# Side-chain substitutions in a minibinder for a YCII-related protein

The target is a YCII-related domain-containing protein from Actinomycetes.

Target sequence: MPQNEMKAKPDERHSGAQKVVFLCFTEPISLSPEEMRPHLDAHKAWLAEMERSSVLFLAGPMLDENYRFSGSGLFVLRADSMSEAASIADADPFHANGIRKYKLVPWQINEGSMEIKASLSDGKFRLV

Starting binder sequence: SELAINLTPEQKVEKGREVADAVKEYEMTGNEKKMRRKIKKVLKGLSDKQKIDVLVIAEIMLLI

Modelled complex:
Amino acid sequence: MPQNEMKAKPDERHSGAQKVVFLCFTEPISLSPEEMRPHLDAHKAWLAEMERSSVLFLAGPMLDENYRFSGSGLFVLRADSMSEAASIADADPFHANGIRKYKLVPWQINEGSMEIKASLSDGKFRLV
Amino acid sequence: SELAINLTPEQKVEKGREVADAVKEYEMTGNEKKMRRKIKKVLKGLSDKQKIDVLVIAEIMLLI
């Protein structure tokens, strides 16, 4: 048998070596400023807290084929499960109040590289 | 006039996108004078409420 005995319990082969994050694709239900404005400050506070706590790995707006803002975005969330990621996403005031909707996709990180340039005299960090 | 006060939802979104795009261009080029001129043109003729609506949309597009 080409499979070894540990195939019956594959979580041991995956437990320490794999990084799963959650892609939260968010999009507007409407872009009405009357609906959005009451929640904008709370949304900004939620984002800042998610970034400060390292729950938010990466985030940014989507662009269309002409590099214009579409109104949609992506939050990349660190969570231990789909249900935890959903609880985090539900807490965004825009999601909680029906201003935006989201779809979660678990995403396994297998390949890539990252370089960070730190400039000590000006105190800036950049992804290169 | 009717055009001064009638701004469809789609028109507000497009004006918001134009403001957001001008800010993105400024972040890339550093040309603040050009950004201010573009934003001023987008907002010209709008009421104070309409300006706020357009700027809220732009902020959300820049933020996420």

All structures and binding outcomes here are computed predictions, not measurements.

## Asp21Lys

Is the Asp21Lys variant expected to keep, gain or lose binding to the target?

Result: Likely to keep it. On the binder's first helix, Asp21 forms a salt bridge with target Arg68, whereas lysine only grazes target Phe69. That bridge appears dispensable. The starting sequence remains the working design.

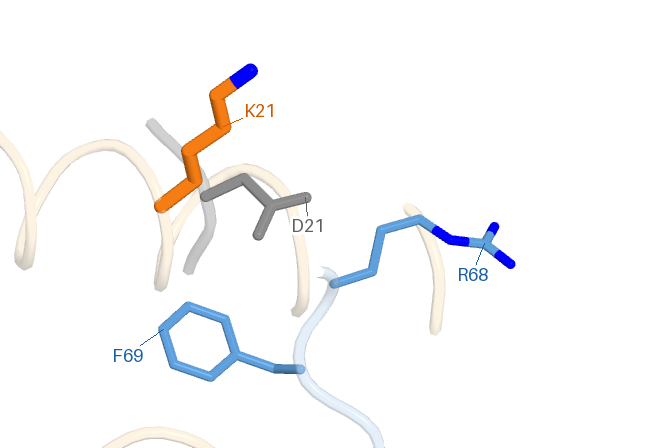
Asp21Lys, with the old side chain gray, the new one orange, and target Arg68 and Phe69 blue. These views use one predicted model apiece and draw its polar contacts as dashes; the text follows the consensus of the predictions, so the two can differ.

## Glu59Trp

Should we expect Glu59Trp to leave binding intact, or change it?

Result: Change it, for the worse, in the prediction. Glu59, on the binder's third helix, pairs with target Lys44. Tryptophan cannot supply that charge, but the variant has no reliable modelled placement, so this explanation is tentative. Glu59 stays.

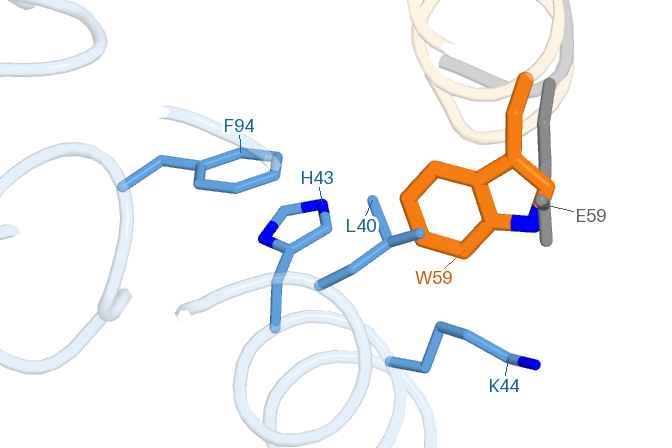
Glu59Trp with target Leu40, His43, Lys44 and Phe94.

## Ile60Val

True or false: Ile60Val strengthens predicted binding.

Result: True, modelled binding improves. The smaller third-helix side chain still rests against target Met36 and Phe94 but leaves Leu40. Meanwhile, binder Ile64 trades target Gly60 for His43 and Arg100. Less bulk may let the helix end settle more comfortably. Val60 enters the working design.

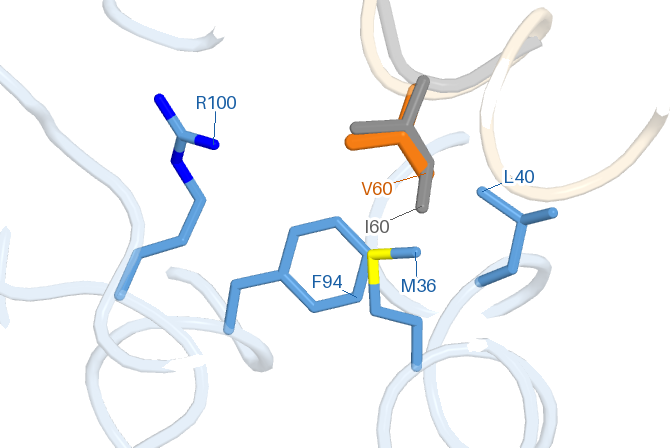
Ile60Val with target Met36, Leu40, Phe94 and Arg100.

## Leu63Trp + Ile64Phe

Does Leu63Trp + Ile64Phe make a better, worse or equivalent binder?

Result: Equivalent, as computed. Near the binder's end, Leu63 lies against target Lys44, while tryptophan merely brushes His43 and Leu47. The terminal Phe64 spreads over target residues including Thr26, Pro61 and Phe75, and its backbone hydrogen-bonds to His43. A loss and a gain may cancel. Neither substitution is kept.

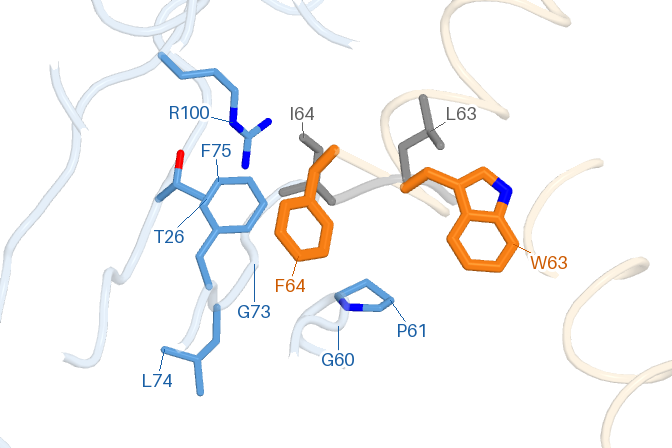
Leu63Trp + Ile64Phe with target Thr26, Pro61, Gly73 and Phe75.

## Ala4Asp + Asp53Ser

Would you expect Ala4Asp + Asp53Ser to help this binder engage the target?

Result: No, it should hinder engagement. Binder loop position 4 makes no lasting contact either way. On the third helix, Ser53 still touches target Pro33 but lacks aspartate's salt bridge to target Arg37. That loss is the likelier cause, though it is not tested alone. The pair is dropped.

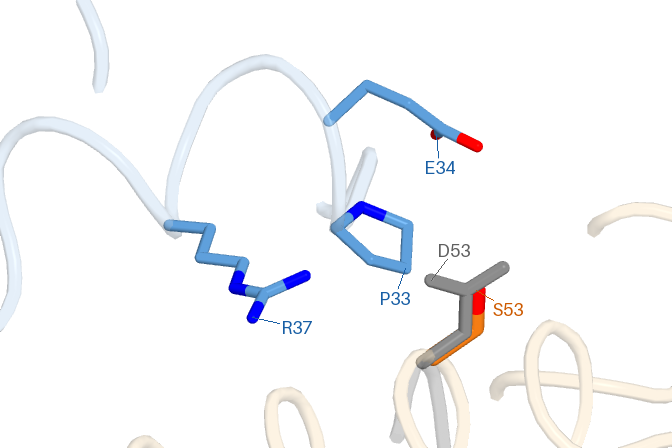
Asp53Ser with target Pro33, Glu34 and Arg37.

## Ala20Phe

Is Ala20Phe predicted to keep, gain or lose binding?

Result: Likely to lose binding. Binder Ala20 sits against target Phe69, while phenylalanine finds no stable partner. Binder Val13, Asp21 and Lys24 also lose their contacts, suggesting that the ring pushes the first helix away. Alanine stays.

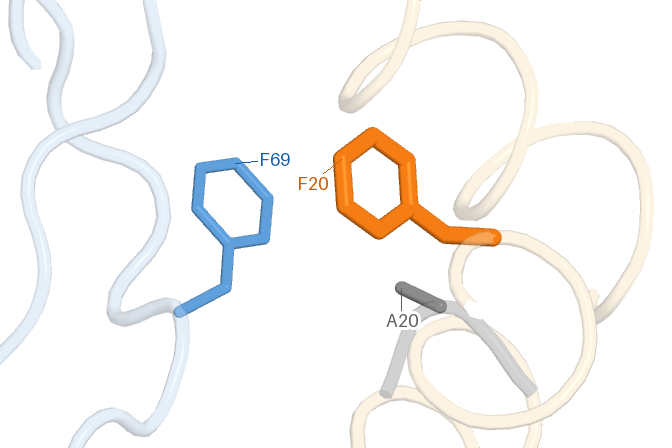
Ala20Phe with target Phe69.

## Val60Leu + Ile64Gln

Should Val60Leu + Ile64Gln leave binding intact, or change it?

Result: The predicted change is for the worse. Leu60 touches target Met36 and Phe94, as valine does. Gln64 hydrogen-bonds to target His43 and stays against Arg100, but leaves Gly73. Extra bulk at 60 or polarity at 64 could be responsible, and neither is kept.

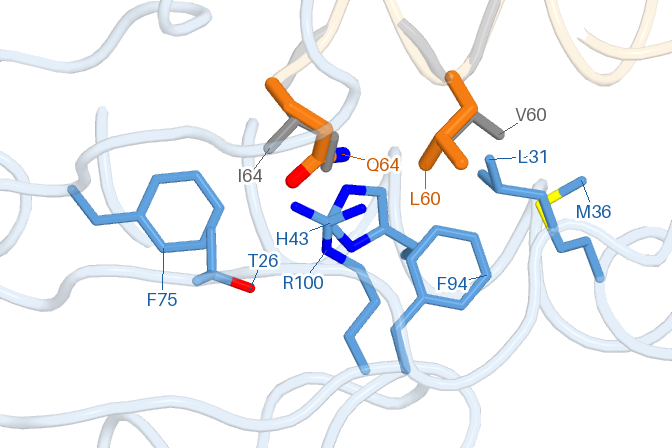
Val60Leu + Ile64Gln with target Met36, His43, Phe94 and Arg100.

## Lys49Arg + Ile64Val

True or false: Lys49Arg + Ile64Val strengthens modelled binding.

Result: False; predicted binding is essentially unchanged. Third-helix Lys49 hardly reaches target Glu34, and arginine holds no contact. Val64 keeps target Gly73 and exchanges His43 and Arg100 for Phe75. The binder's end seems to tolerate hydrophobic groups of several sizes. The working design stands.

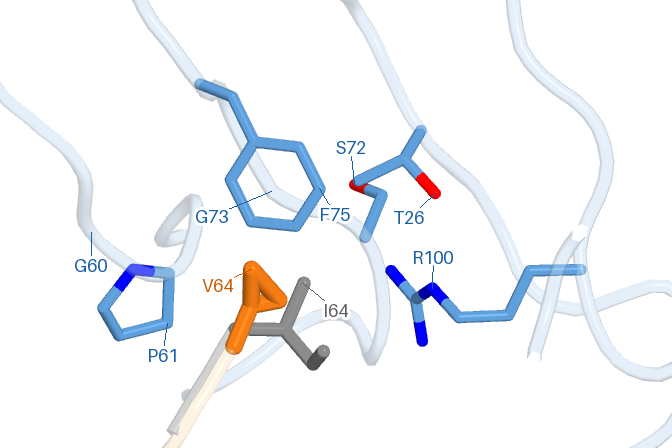
Ile64Val with target Gly73, Phe75 and Arg100.

## Ile57Val + Glu59Met

How would you rate Ile57Val + Glu59Met: better, worse or equivalent?

Result: A far worse binder, by prediction. Binder Ile57 normally leans on target Pro33, and Glu59 pairs with target Lys44. Methionine removes that charge, but the variant cannot be placed with confidence, and the two effects cannot be separated. Both substitutions are dropped.

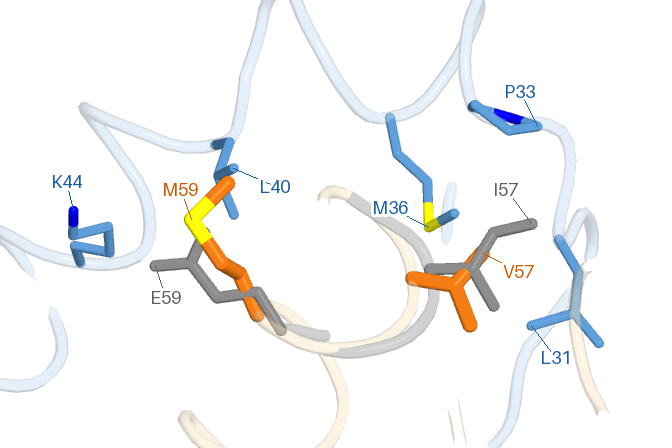
Ile57Val + Glu59Met with target Pro33, Met36, Leu40 and Lys44.

## Arg17Val

Would you expect Arg17Val to help engagement?

Result: No, modelled engagement seems unaffected. First-helix Arg17 lies along target Arg68 and hydrogen-bonds to the backbone of Phe69; valine only skims both. Relief of the repulsion between arginines may compensate, as may new contacts from binder Met61 to target Leu31 and Gly71. Arg17 stays.

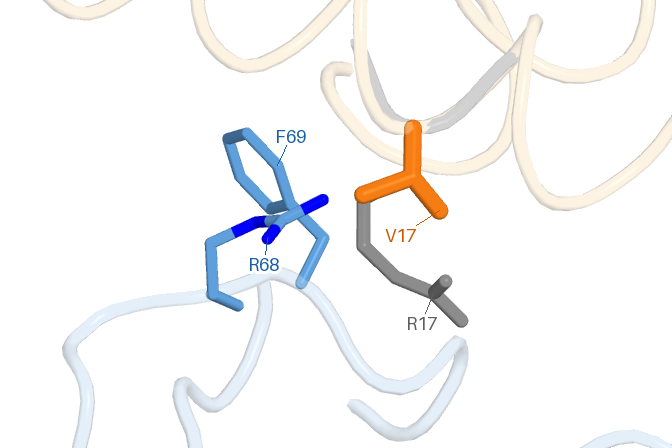
Arg17Val with target Arg68 and Phe69.

## Asp21Glu

Is the Asp21Glu variant expected to keep, gain or lose binding?

Result: Likely to gain binding. Glutamate preserves the salt bridge to target Arg68 and, being one carbon longer, also rests on target Phe69. That reach plausibly explains the gain, even though binder Ile64 slips off target His43. Glu21 joins the working design.

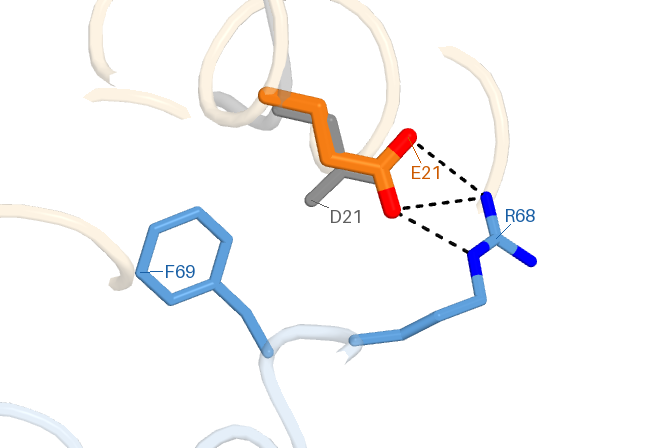
Asp21Glu with target Arg68 and Phe69.

## Glu21Arg + Glu59Asp

Should we expect Glu21Arg + Glu59Asp to preserve binding, or change it?

Result: Change it, with weaker binding predicted. Arg21 leaves target Phe69 and brings positive charge close to target Arg68. Asp59 still bridges to target Lys44, though with a shorter side chain. Either substitution could contribute, and neither is kept.

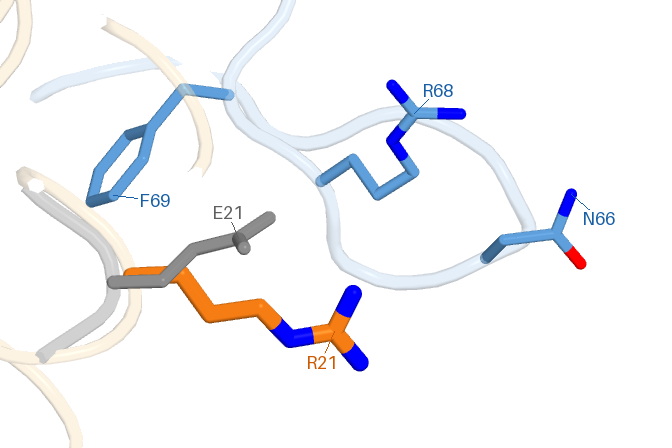
Glu21Arg with target Asn66, Arg68 and Phe69.

## Glu14Ser + Ile57Tyr

True or false: Glu14Ser + Ile57Tyr strengthens predicted binding.

Result: False; computed binding gets much weaker. Serine gives up the first-helix salt bridge from Glu14 to target Arg68. Tyr57 meets target Leu31 and Met36 instead of Pro33, and new contacts elsewhere hint that its bulk shifts the binder. Both may matter, and both are discarded.

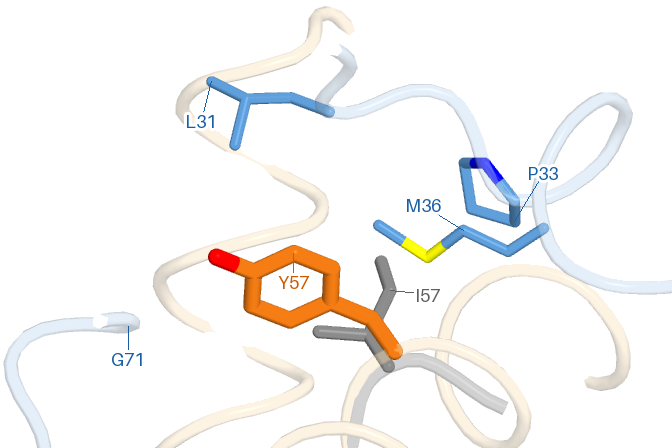
Ile57Tyr with target Leu31, Pro33, Met36 and Gly71.

## Glu59Ile

Does Glu59Ile give a better, worse or equivalent binder?

Result: A far worse binder, as modelled. The salt bridge to target Lys44 gives way to a glancing touch on target Leu40, and binder Ile64 loses a backbone hydrogen bond with target Gly60. Every variant replacing Glu59 fares worse, suggesting that its charge, and perhaps its length, suit this site. Glu59 stays.

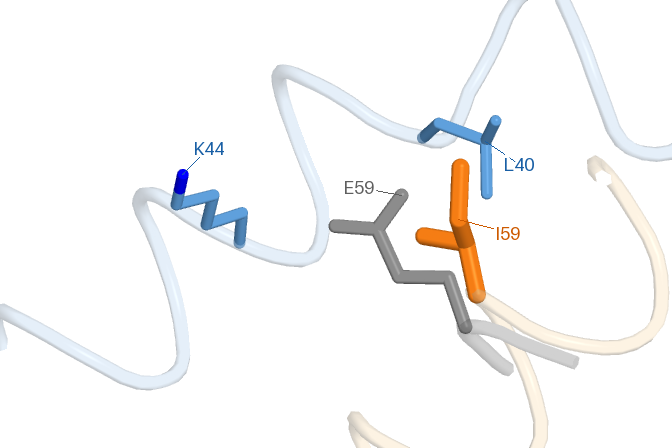
Glu59Ile with target Leu40 and Lys44.

## Val56Leu + Leu63Ile

Would you expect Val56Leu + Leu63Ile to help the binder engage?

Result: Yes, it is predicted to help. On the third helix, Leu56 keeps target Met36 and Arg37 and trades Pro33 for Leu40, while Ile63 stays against target Lys44. Binder Lys49 loses a salt bridge to target Glu34. Better hydrophobic fit may outweigh that, although neither substitution earns the credit alone. Both enter the working design.

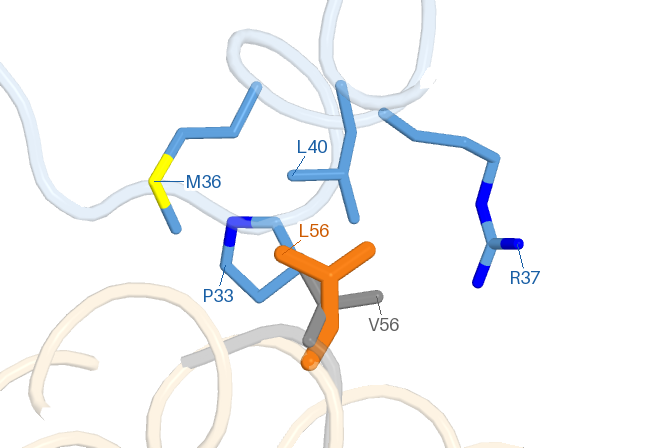
Val56Leu with target Pro33, Met36, Arg37 and Leu40.

## Glu21Gln

Is Glu21Gln predicted to keep, gain or lose binding?

Result: Likely to keep it. Glutamine forfeits the salt bridge but lies against target Arg68 and Phe69, hydrogen-bonding to the backbones of Tyr67 and Phe69. A neutral polar group of the same length apparently serves equally well. The working design retains Glu21.

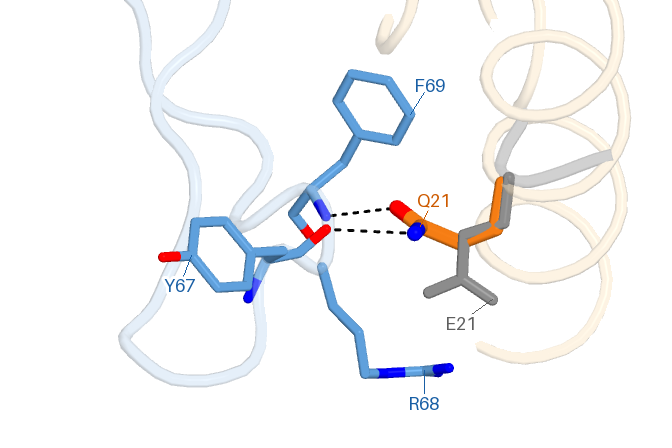
Glu21Gln with target Tyr67, Arg68 and Phe69.

## Glu21Asp + Ile52Val

Should Glu21Asp + Ile52Val leave binding intact, or change it?

Result: The expected change is for the worse. Asp21 still bridges to target Arg68 and hydrogen-bonds to the backbone of Phe69, but no longer nestles against that residue. Third-helix position 52 only grazes target Arg37 either way. The earlier Asp21Glu comparison points to lost reach at 21. Neither substitution is kept.

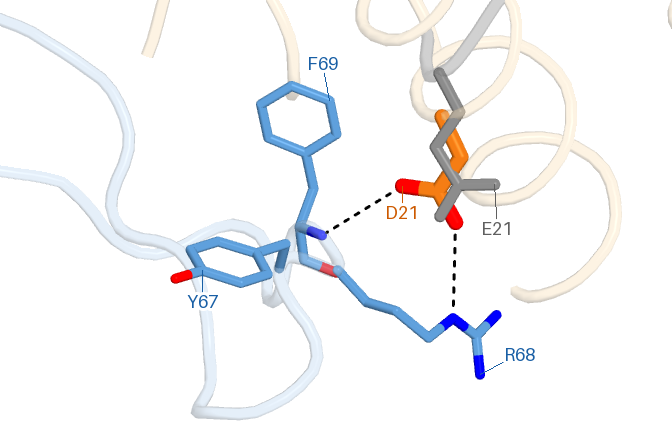
Glu21Asp with target Tyr67, Arg68 and Phe69.

## Lys24Phe + Ile52Asp

True or false: Lys24Phe + Ile52Asp strengthens modelled binding.

Result: True, predicted binding improves. First-helix Phe24 rests on target Phe69, as lysine does, and Asp52 remains at the fringe of target Arg37. These contacts do not explain the gain. Aromatic packing or longer-range charge attraction could contribute, but neither is isolated. Both substitutions are carried forward.

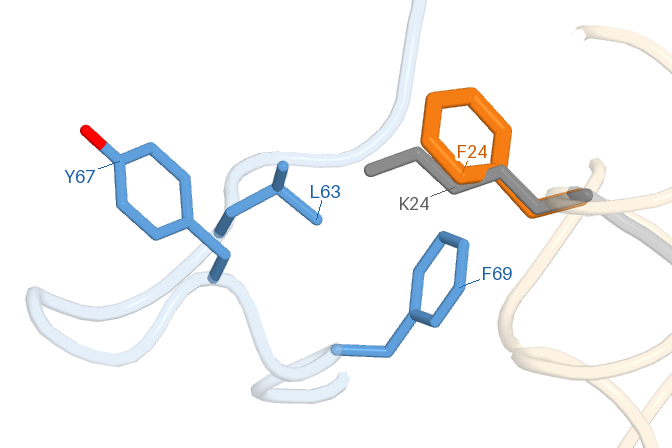
Lys24Phe with target Leu63, Tyr67 and Phe69.

## What this target wants from a binder

The best design overall carries Asp21Glu + Lys24Phe + Ile52Asp + Val56Leu + Ile60Val + Leu63Ile. It is predicted to bind far better than the start, with a confidently modelled interface.

Final binder sequence: SELAINLTPEQKVEKGREVAEAVFEYEMTGNEKKMRRKIKKVLKGLSDKQKDDVLLIAEVMLII

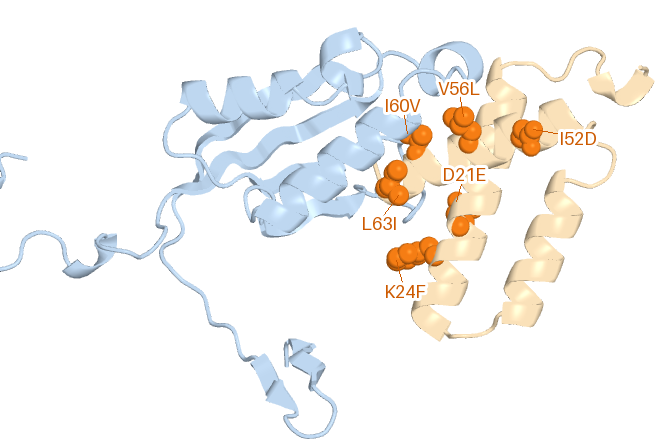
The final complex, with the target pale blue, the binder pale orange and side chains that differ from the start as orange spheres.

On the binder's first helix, the predictions favor a close fit around target Arg68 and Phe69: small alanine at 20, and glutamate or glutamine at 21. The best design also pairs Glu14 with that arginine and sets Phe24 against that ring, though neither is tested alone.

On the third helix, they favor glutamate at 59 opposite target Lys44, and compact valine at 60 against target Met36 and Phe94. Paired substitutions lend weaker support to Asp53 beside target Arg37, aliphatic side chains at binder positions 56, 57 and 63, and a hydrophobic residue at 64.

The predictions argue most clearly against replacing binder Glu59 with a hydrophobic residue or putting a large ring at 20. More tentatively, they discourage extra bulk at 57 or 60 and a polar side chain at 64.